# Side-chain requirements of a minibinder against methylmalonyl-CoA epimerase

The target was methylmalonyl-CoA epimerase from Pseudomonadota.

Target sequence: MTKKQRQGQTITQNAHVVVDIHEAMERWMKVMGIGPFFFMEKIELVDIIYRSEPSHLEVVAALAFAGDLQIELIEQKSTEQSIYRDVVPEGKEGFHHINIYPDDFESEIERYTNLGYPIAMTGKVAGSGMRFCFIDTRSVYNCMLELVDNVAGSEMWAAHRQISNEWDGVTDPVRPISL

Starting minibinder sequence: GERERRELRRRFLERLRELLEQMQELAERAQRRRRRGDDDEDARDRLRRQFRRAIRGVLIVLIKMKYAGLMSPESDGLKERMMELVDQFEAAMR

The predicted pose of the binder on its target:
Amino acid sequence: MTKKQRQGQTITQNAHVVVDIHEAMERWMKVMGIGPFFFMEKIELVDIIYRSEPSHLEVVAALAFAGDLQIELIEQKSTEQSIYRDVVPEGKEGFHHINIYPDDFESEIERYTNLGYPIAMTGKVAGSGMRFCFIDTRSVYNCMLELVDNVAGSEMWAAHRQISNEWDGVTDPVRPISL
Amino acid sequence: GERERRELRRRFLERLRELLEQMQELAERAQRRRRRGDDDEDARDRLRRQFRRAIRGVLIVLIKMKYAGLMSPESDGLKERMMELVDQFEAAMR
């Protein structure tokens, strides 16, 4: 059988777990030269299921664009075990996941589980209703895979990317946003 | 100064209204296609892409207004109108 390259699959994000999100934003701006960072001070996550059990997760996050690629920095504020702690121990920093907006959210989840890669966490962002699913792909990709089902959310980030492209490199390098 | 800020706010609001008119037309086209039972997949995909581009345009203007300190009750109302049109469009596309 001849395999066909899948169309429409774009890795949109590389995400890193950090210890102090304000320090991390400054470090990435200074060393990589990207910005502004869009800082999400409060993200209300609901319906969290972590490895088949209801759970609680509180994070802060910041996002900047390296060209078309999102660089996301995540600091977990809650103390419970999570998909972040599955990869990066508390007190450490590290690369955590890649992100895709699949054409069919449920079908792509099923495809990965049929290949033997289990669901590690699912949930929603309360305000937007954005659904997300983390697949434990560490055995094949050395990182988690996040799938997101939110057309409006992808346009919101596309809008922020365009704003970022117009940035003067100096003014308001950290910009609070709400989801 | 203050005159420049008033003029900039006015131009942003004008742009928002133009984009919302585009979104309204696209939503109405979606409703007409639904009522006709039109199942042309390519036409449906083009309509969805056009609507998404209009959403992005509105969001860019709103983000620029927010960071410039130019948001107002009027721009808040236009944001709400965008959200209503998104709901309307998605219902028509089901």

Every structure described here, and every gain, loss or lack of change in binding, was estimated by computation rather than measured.

## The binder's second helix, opposite target Ile163

The first variant changed isoleucine 63 to leucine, and its predicted grip on the target was tighter than that of the starting design. Ile63, in the binder's second helix, had rested against target His160 and Ile163. Leu63 kept these neighbours and added target Ala159, while binder Tyr67 gained contact with target Phe38. Leucine is the same size as isoleucine but branches farther from the backbone, so the benefit probably came from shape. This variant became the running best.

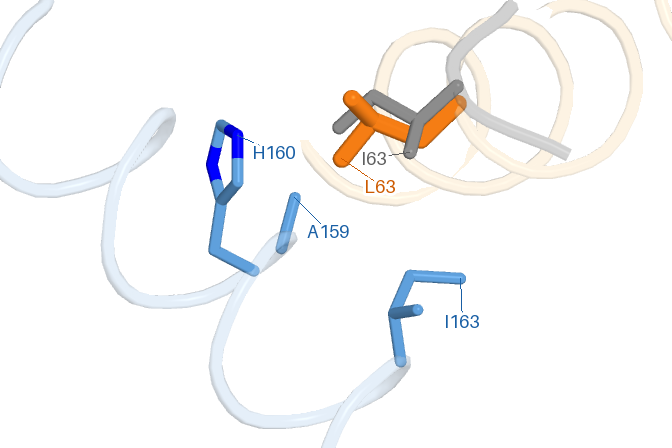
Isoleucine 63 to leucine, with the old side chain in gray, the new one in orange, and target Ala159, His160 and Ile163 in blue. Only one of the repeated predictions is pictured each time, with dashes for its possible hydrogen bonds; a bond that most other predictions lack is treated as absent in the text.

Against the target, changing lysine 64 to tyrosine made for a far worse predicted binder. Lys64 had lain along target Ile163 and formed a salt bridge with target Glu166. The variant could not be placed reliably on the target, so its contacts were unknown, but a neutral aromatic ring could not have preserved that charge pair. Lys64 was retained.

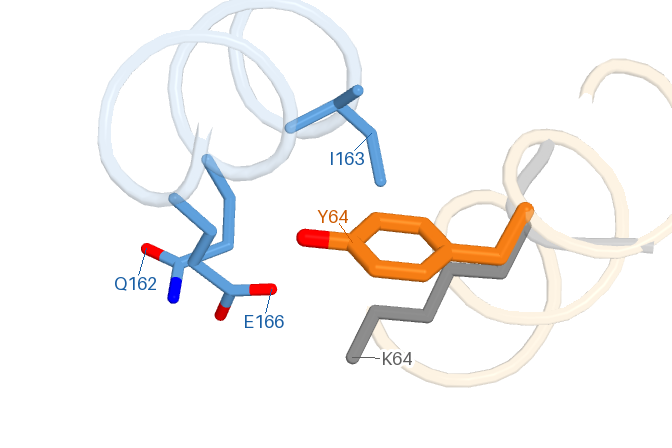
Lysine 64 to tyrosine, superimposed on the earlier design's pose beside target Gln162, Ile163 and Glu166.

## The second helix around target Glu155

For the leucine 59 to arginine variant, the computed strength of binding shrank sharply. Leu59 had sat against target Glu155, and no dependable bound arrangement emerged with arginine. Although a nearby glutamate might seem to invite a positive charge, the position probably suited a compact nonpolar group better than a long, charged one. The substitution was discarded.

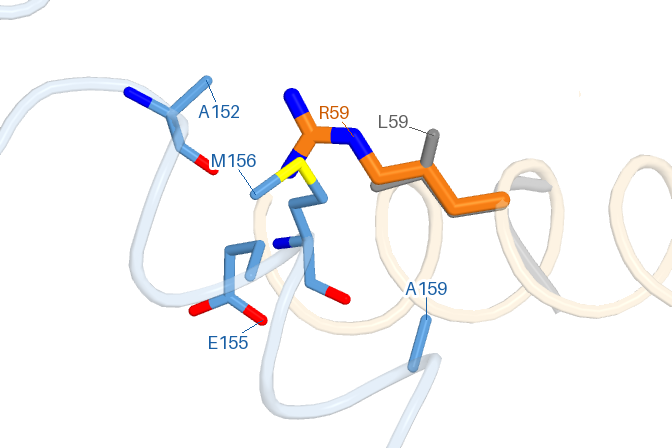
Leucine 59 to arginine, overlaid on the earlier pose with target Ala152, Glu155, Met156 and Ala159.

With isoleucine 55 changed to leucine, the modelled grip was tighter than before. Ile55 had only grazed target Glu155, whereas Leu55 settled against both that residue and target Ala152. Moving the branch point again appeared to bring nonpolar atoms closer to the target's helical surface. Leu55 joined Leu63 in the running best.

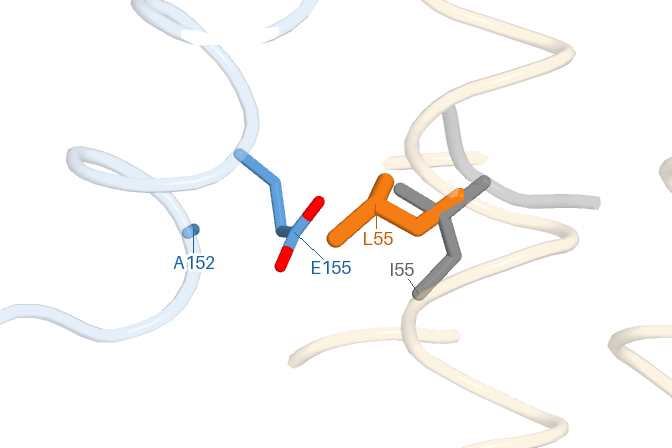
Isoleucine 55 to leucine, shown with target Ala152 and Glu155.

Changing arginine 52 to leucine made for a much poorer binder in the prediction. Arg52 had contacted target Val151 and Glu155, and Leu52 did the same, so the contacts alone did not explain the loss. One possibility was that arginine's positive charge complemented Glu155 even without a salt bridge. Arg52 stayed.

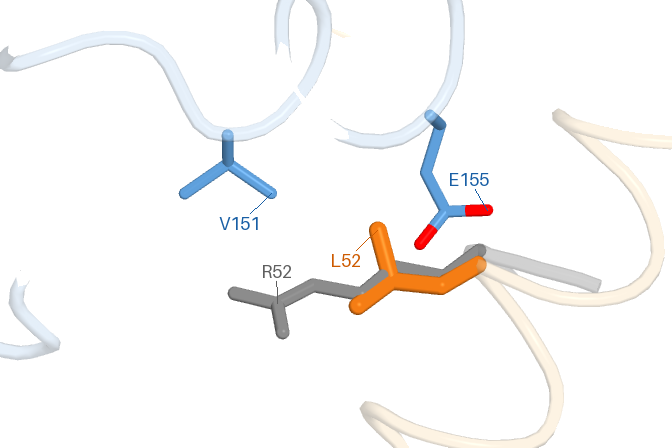
Arginine 52 to leucine, beside target Val151 and Glu155.

For the arginine 52 to glutamate variant, predicted binding strength fell steeply. Glu52 still touched target Glu155, but it lost arginine's contact with target Val151 and placed its own negative charge near that of Glu155. Repulsion plausibly added to the cost of removing the arginine, and the running best was unchanged.

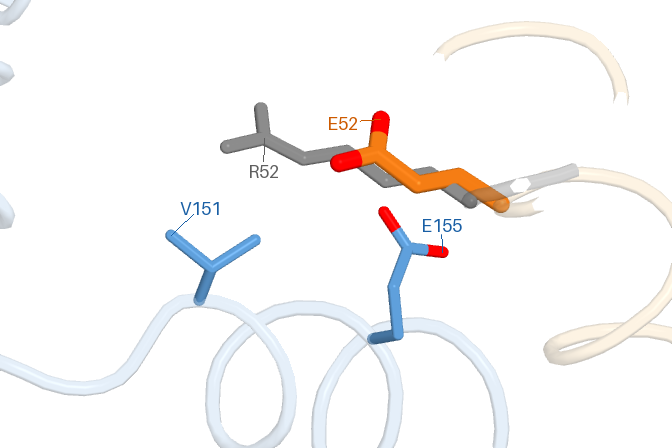
Arginine 52 to glutamate, beside target Val151 and Glu155.

The arginine 52 to histidine variant had a looser expected grip than the running best, although the loss was smaller than with leucine or glutamate. His52 preserved the contacts with target Val151 and Glu155. Histidine is polar but mostly uncharged at neutral pH, so it may have been only a partial stand-in for arginine near an acidic residue. Arg52 was again kept.

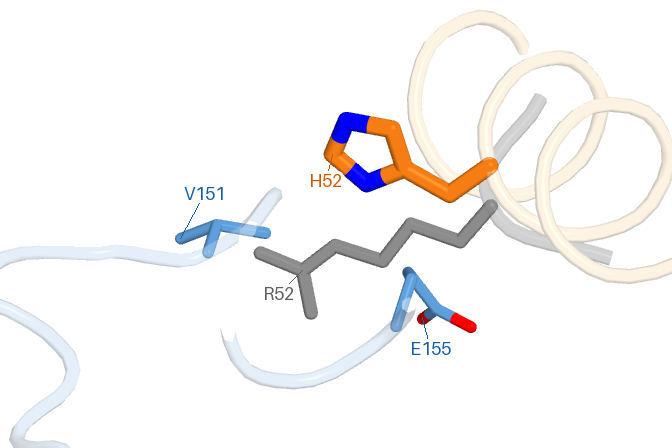
Arginine 52 to histidine, beside target Val151 and Glu155.

Against the target, arginine 56 to histidine made for a far weaker modelled binder. Arg56 had formed a salt bridge with target Glu155 and leaned on target Ala158, while lying near the like charge of target Arg161. The variant yielded no trustworthy complex. Losing the salt bridge and arginine's reach probably outweighed any relief from repulsion, and Arg56 remained.

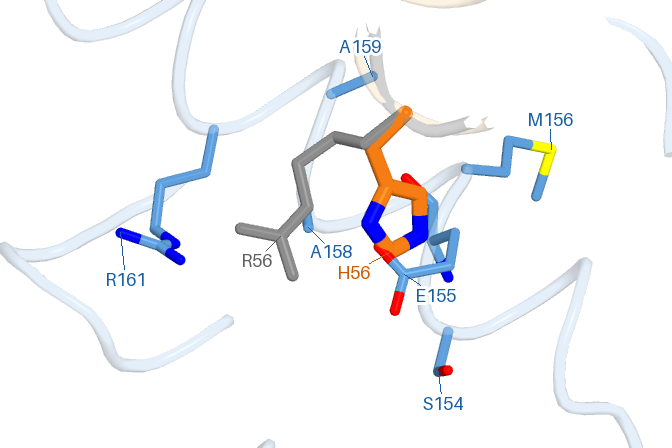
Arginine 56 to histidine, placed on the earlier pose among target Ser154, Glu155, Met156, Ala158, Ala159 and Arg161.

## The surface around target Ala159

For the isoleucine 60 to valine variant, the computed strength of binding declined. Val60 met target Ala159 and Gln162, just as Ile60 had, so no lost contact accounted for the result. Valine is one carbon smaller and may have filled the space less completely in this design. The running best kept Ile60.

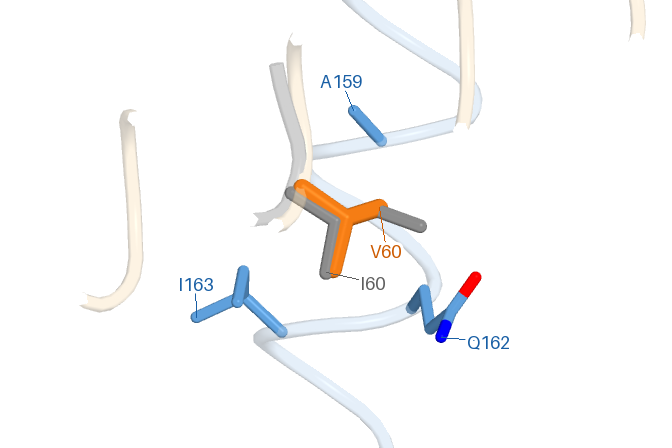
Isoleucine 60 to valine, with target Ala159, Gln162 and Ile163.

When leucine 63 was changed to phenylalanine, the predicted grip was far looser. Leu63 had fitted against target Ala159, His160 and Ile163, whereas the variant had no well-defined position on the target. Together with the earlier preference for leucine over isoleucine, this suggested a shape-sensitive site with little room for a rigid ring. Leu63 was retained.

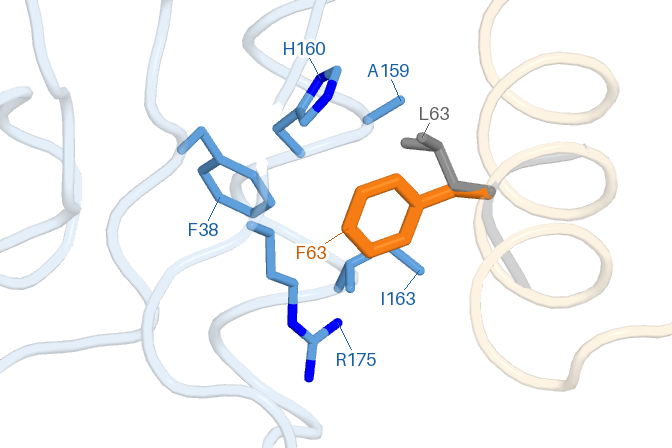
Leucine 63 to phenylalanine, superimposed on the earlier pose with target Phe38, Ala159, His160, Ile163 and Arg175.

## The target's C-terminal segment

Changing lysine 66 to glutamine made for a better predicted binder. Lys66, in the second helix, had only brushed target Pro176 and Ile177, while Gln66 formed a hydrogen bond to the backbone of target Ser178. Elsewhere, binder Ile60 reached target Ile163, binder Leu63 reached target Met156 and Ile177, and binder Arg56 no longer lay close to target Arg161. The neutral amide seemed well suited to the loop's backbone, although the wider adjustment may also have contributed. Gln66 was carried forward with Leu55 and Leu63.

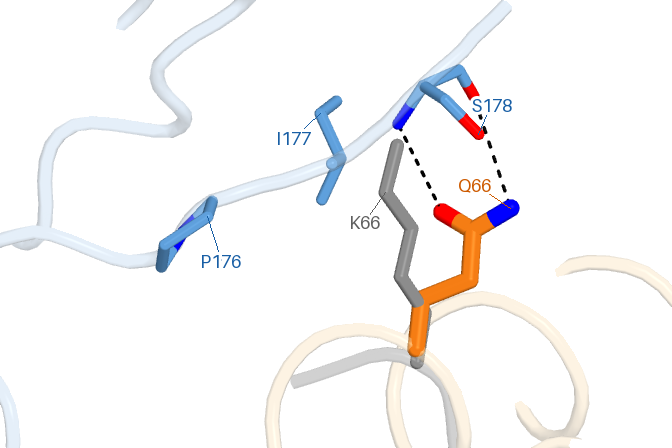
Lysine 66 to glutamine, with the old binder overlaid on the new pose beside target Pro176, Ile177 and Ser178.

## The target's helical face, from Val151 to Ile163

For the leucine 59 to phenylalanine variant, modelled binding strength shrank. Phe59 kept leucine's contacts with target Glu155 and Met156 and added target Ala152. However, binder Ile60 lost target Ile163, and binder Leu63 lost target Met156. The larger ring apparently gained its local contact at the expense of packing farther along the helix, and it was not adopted.

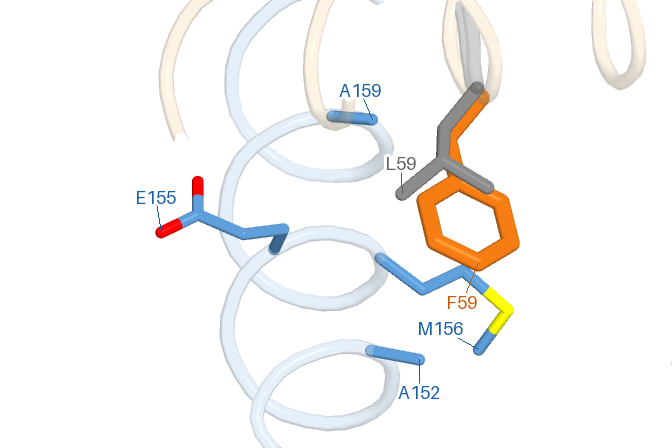
Leucine 59 to phenylalanine, with target Ala152, Glu155, Met156 and Ala159.

Isoleucine 60 to valine was then tried in the design containing Gln66, and the predicted grip was about as tight as that of the running best. Both side chains contacted target Ala159, Gln162 and Ile163. The more extensive surrounding interface may have made isoleucine's extra carbon less important than before, suggesting that the cost of a substitution depended on its background. With no advantage from valine, Ile60 stayed.

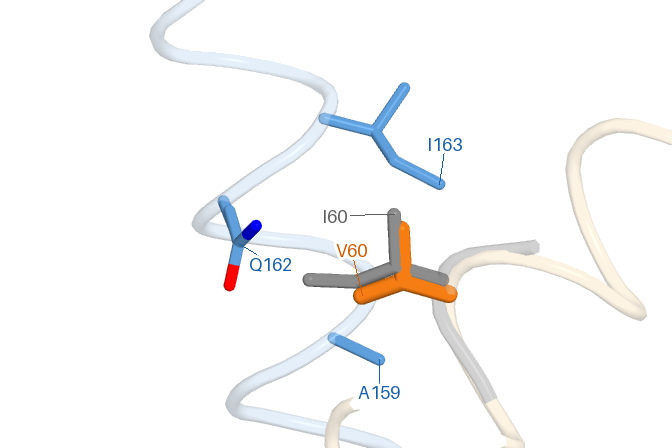
Isoleucine 60 to valine, shown against target Ala159, Gln162 and Ile163.

Against the target, glutamate 90 to tyrosine made for a worse computed binder. This position, in the binder's third helix, touched target Val151 with either side chain, and binder Arg52 gained a hydrogen bond to target Ser154 in the variant. These contacts left the decline unexplained. Glu90 was kept.

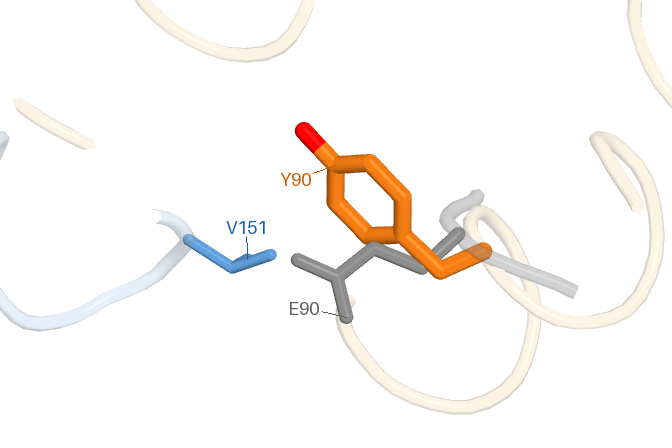
Glutamate 90 to tyrosine, next to target Val151.

For the leucine 59 to tyrosine variant, the expected strength of binding dropped greatly. Leu59 had nestled against target Glu155 and Met156, but no reliable complex was obtained with tyrosine. Tyrosine adds a hydroxyl to the bulk of phenylalanine, and burying that polar group may have compounded a poor steric fit. Leu59 remained in place.

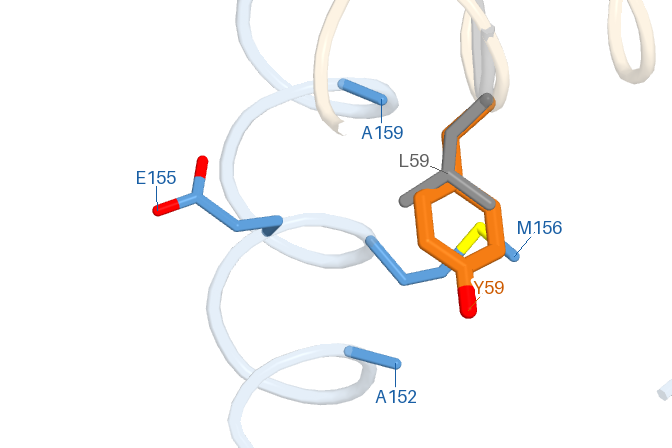
Leucine 59 to tyrosine, overlaid on the earlier pose with target Ala152, Glu155, Met156 and Ala159.

## The interface as a whole

The best design overall combined isoleucine 55 to leucine, isoleucine 63 to leucine and lysine 66 to glutamine. It was predicted to bind far better than the starting design, and its interface was modelled with confidence.

Final sequence: GERERRELRRRFLERLRELLEQMQELAERAQRRRRRGDDDEDARDRLRRQFRRALRGVLIVLLKMQYAGLMSPESDGLKERMMELVDQFEAAMR

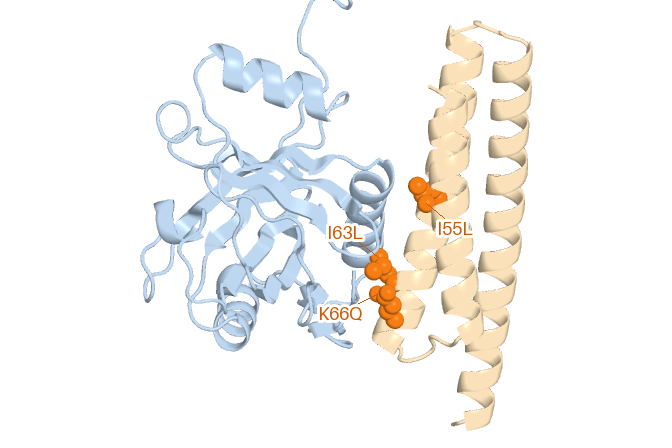
The final complex, with the target in pale blue, the binder in pale orange and the side chains that differ from the start as orange spheres.

The binder's second helix carried most of the interface. Along its centre, the predictions favored medium-sized aliphatic side chains facing the target's helical surface from Ala152 to Ile163: leucine at binder positions 55, 59 and 63, and isoleucine at 60, where valine was tolerated only once Gln66 was present. Binder Tyr67 lay against target Phe38, Ile163 and Arg175 and hydrogen-bonded to that arginine, while binder Met83 met target Ser128. Neither position was varied, so their requirements remained untested.

Around this nonpolar centre, the predictions favored long, positively charged side chains near the target's acidic residues, with binder Arg52 and Arg56 beside Glu155 and binder Lys64 paired with Glu166. They also favored glutamine at binder position 66, within reach of the backbone of target Ser178. They disfavored aromatic rings at binder positions 59, 63, 64 and 90, arginine at 59, and every tested replacement of Arg52 or Arg56, including a negative charge at position 52 next to target Glu155.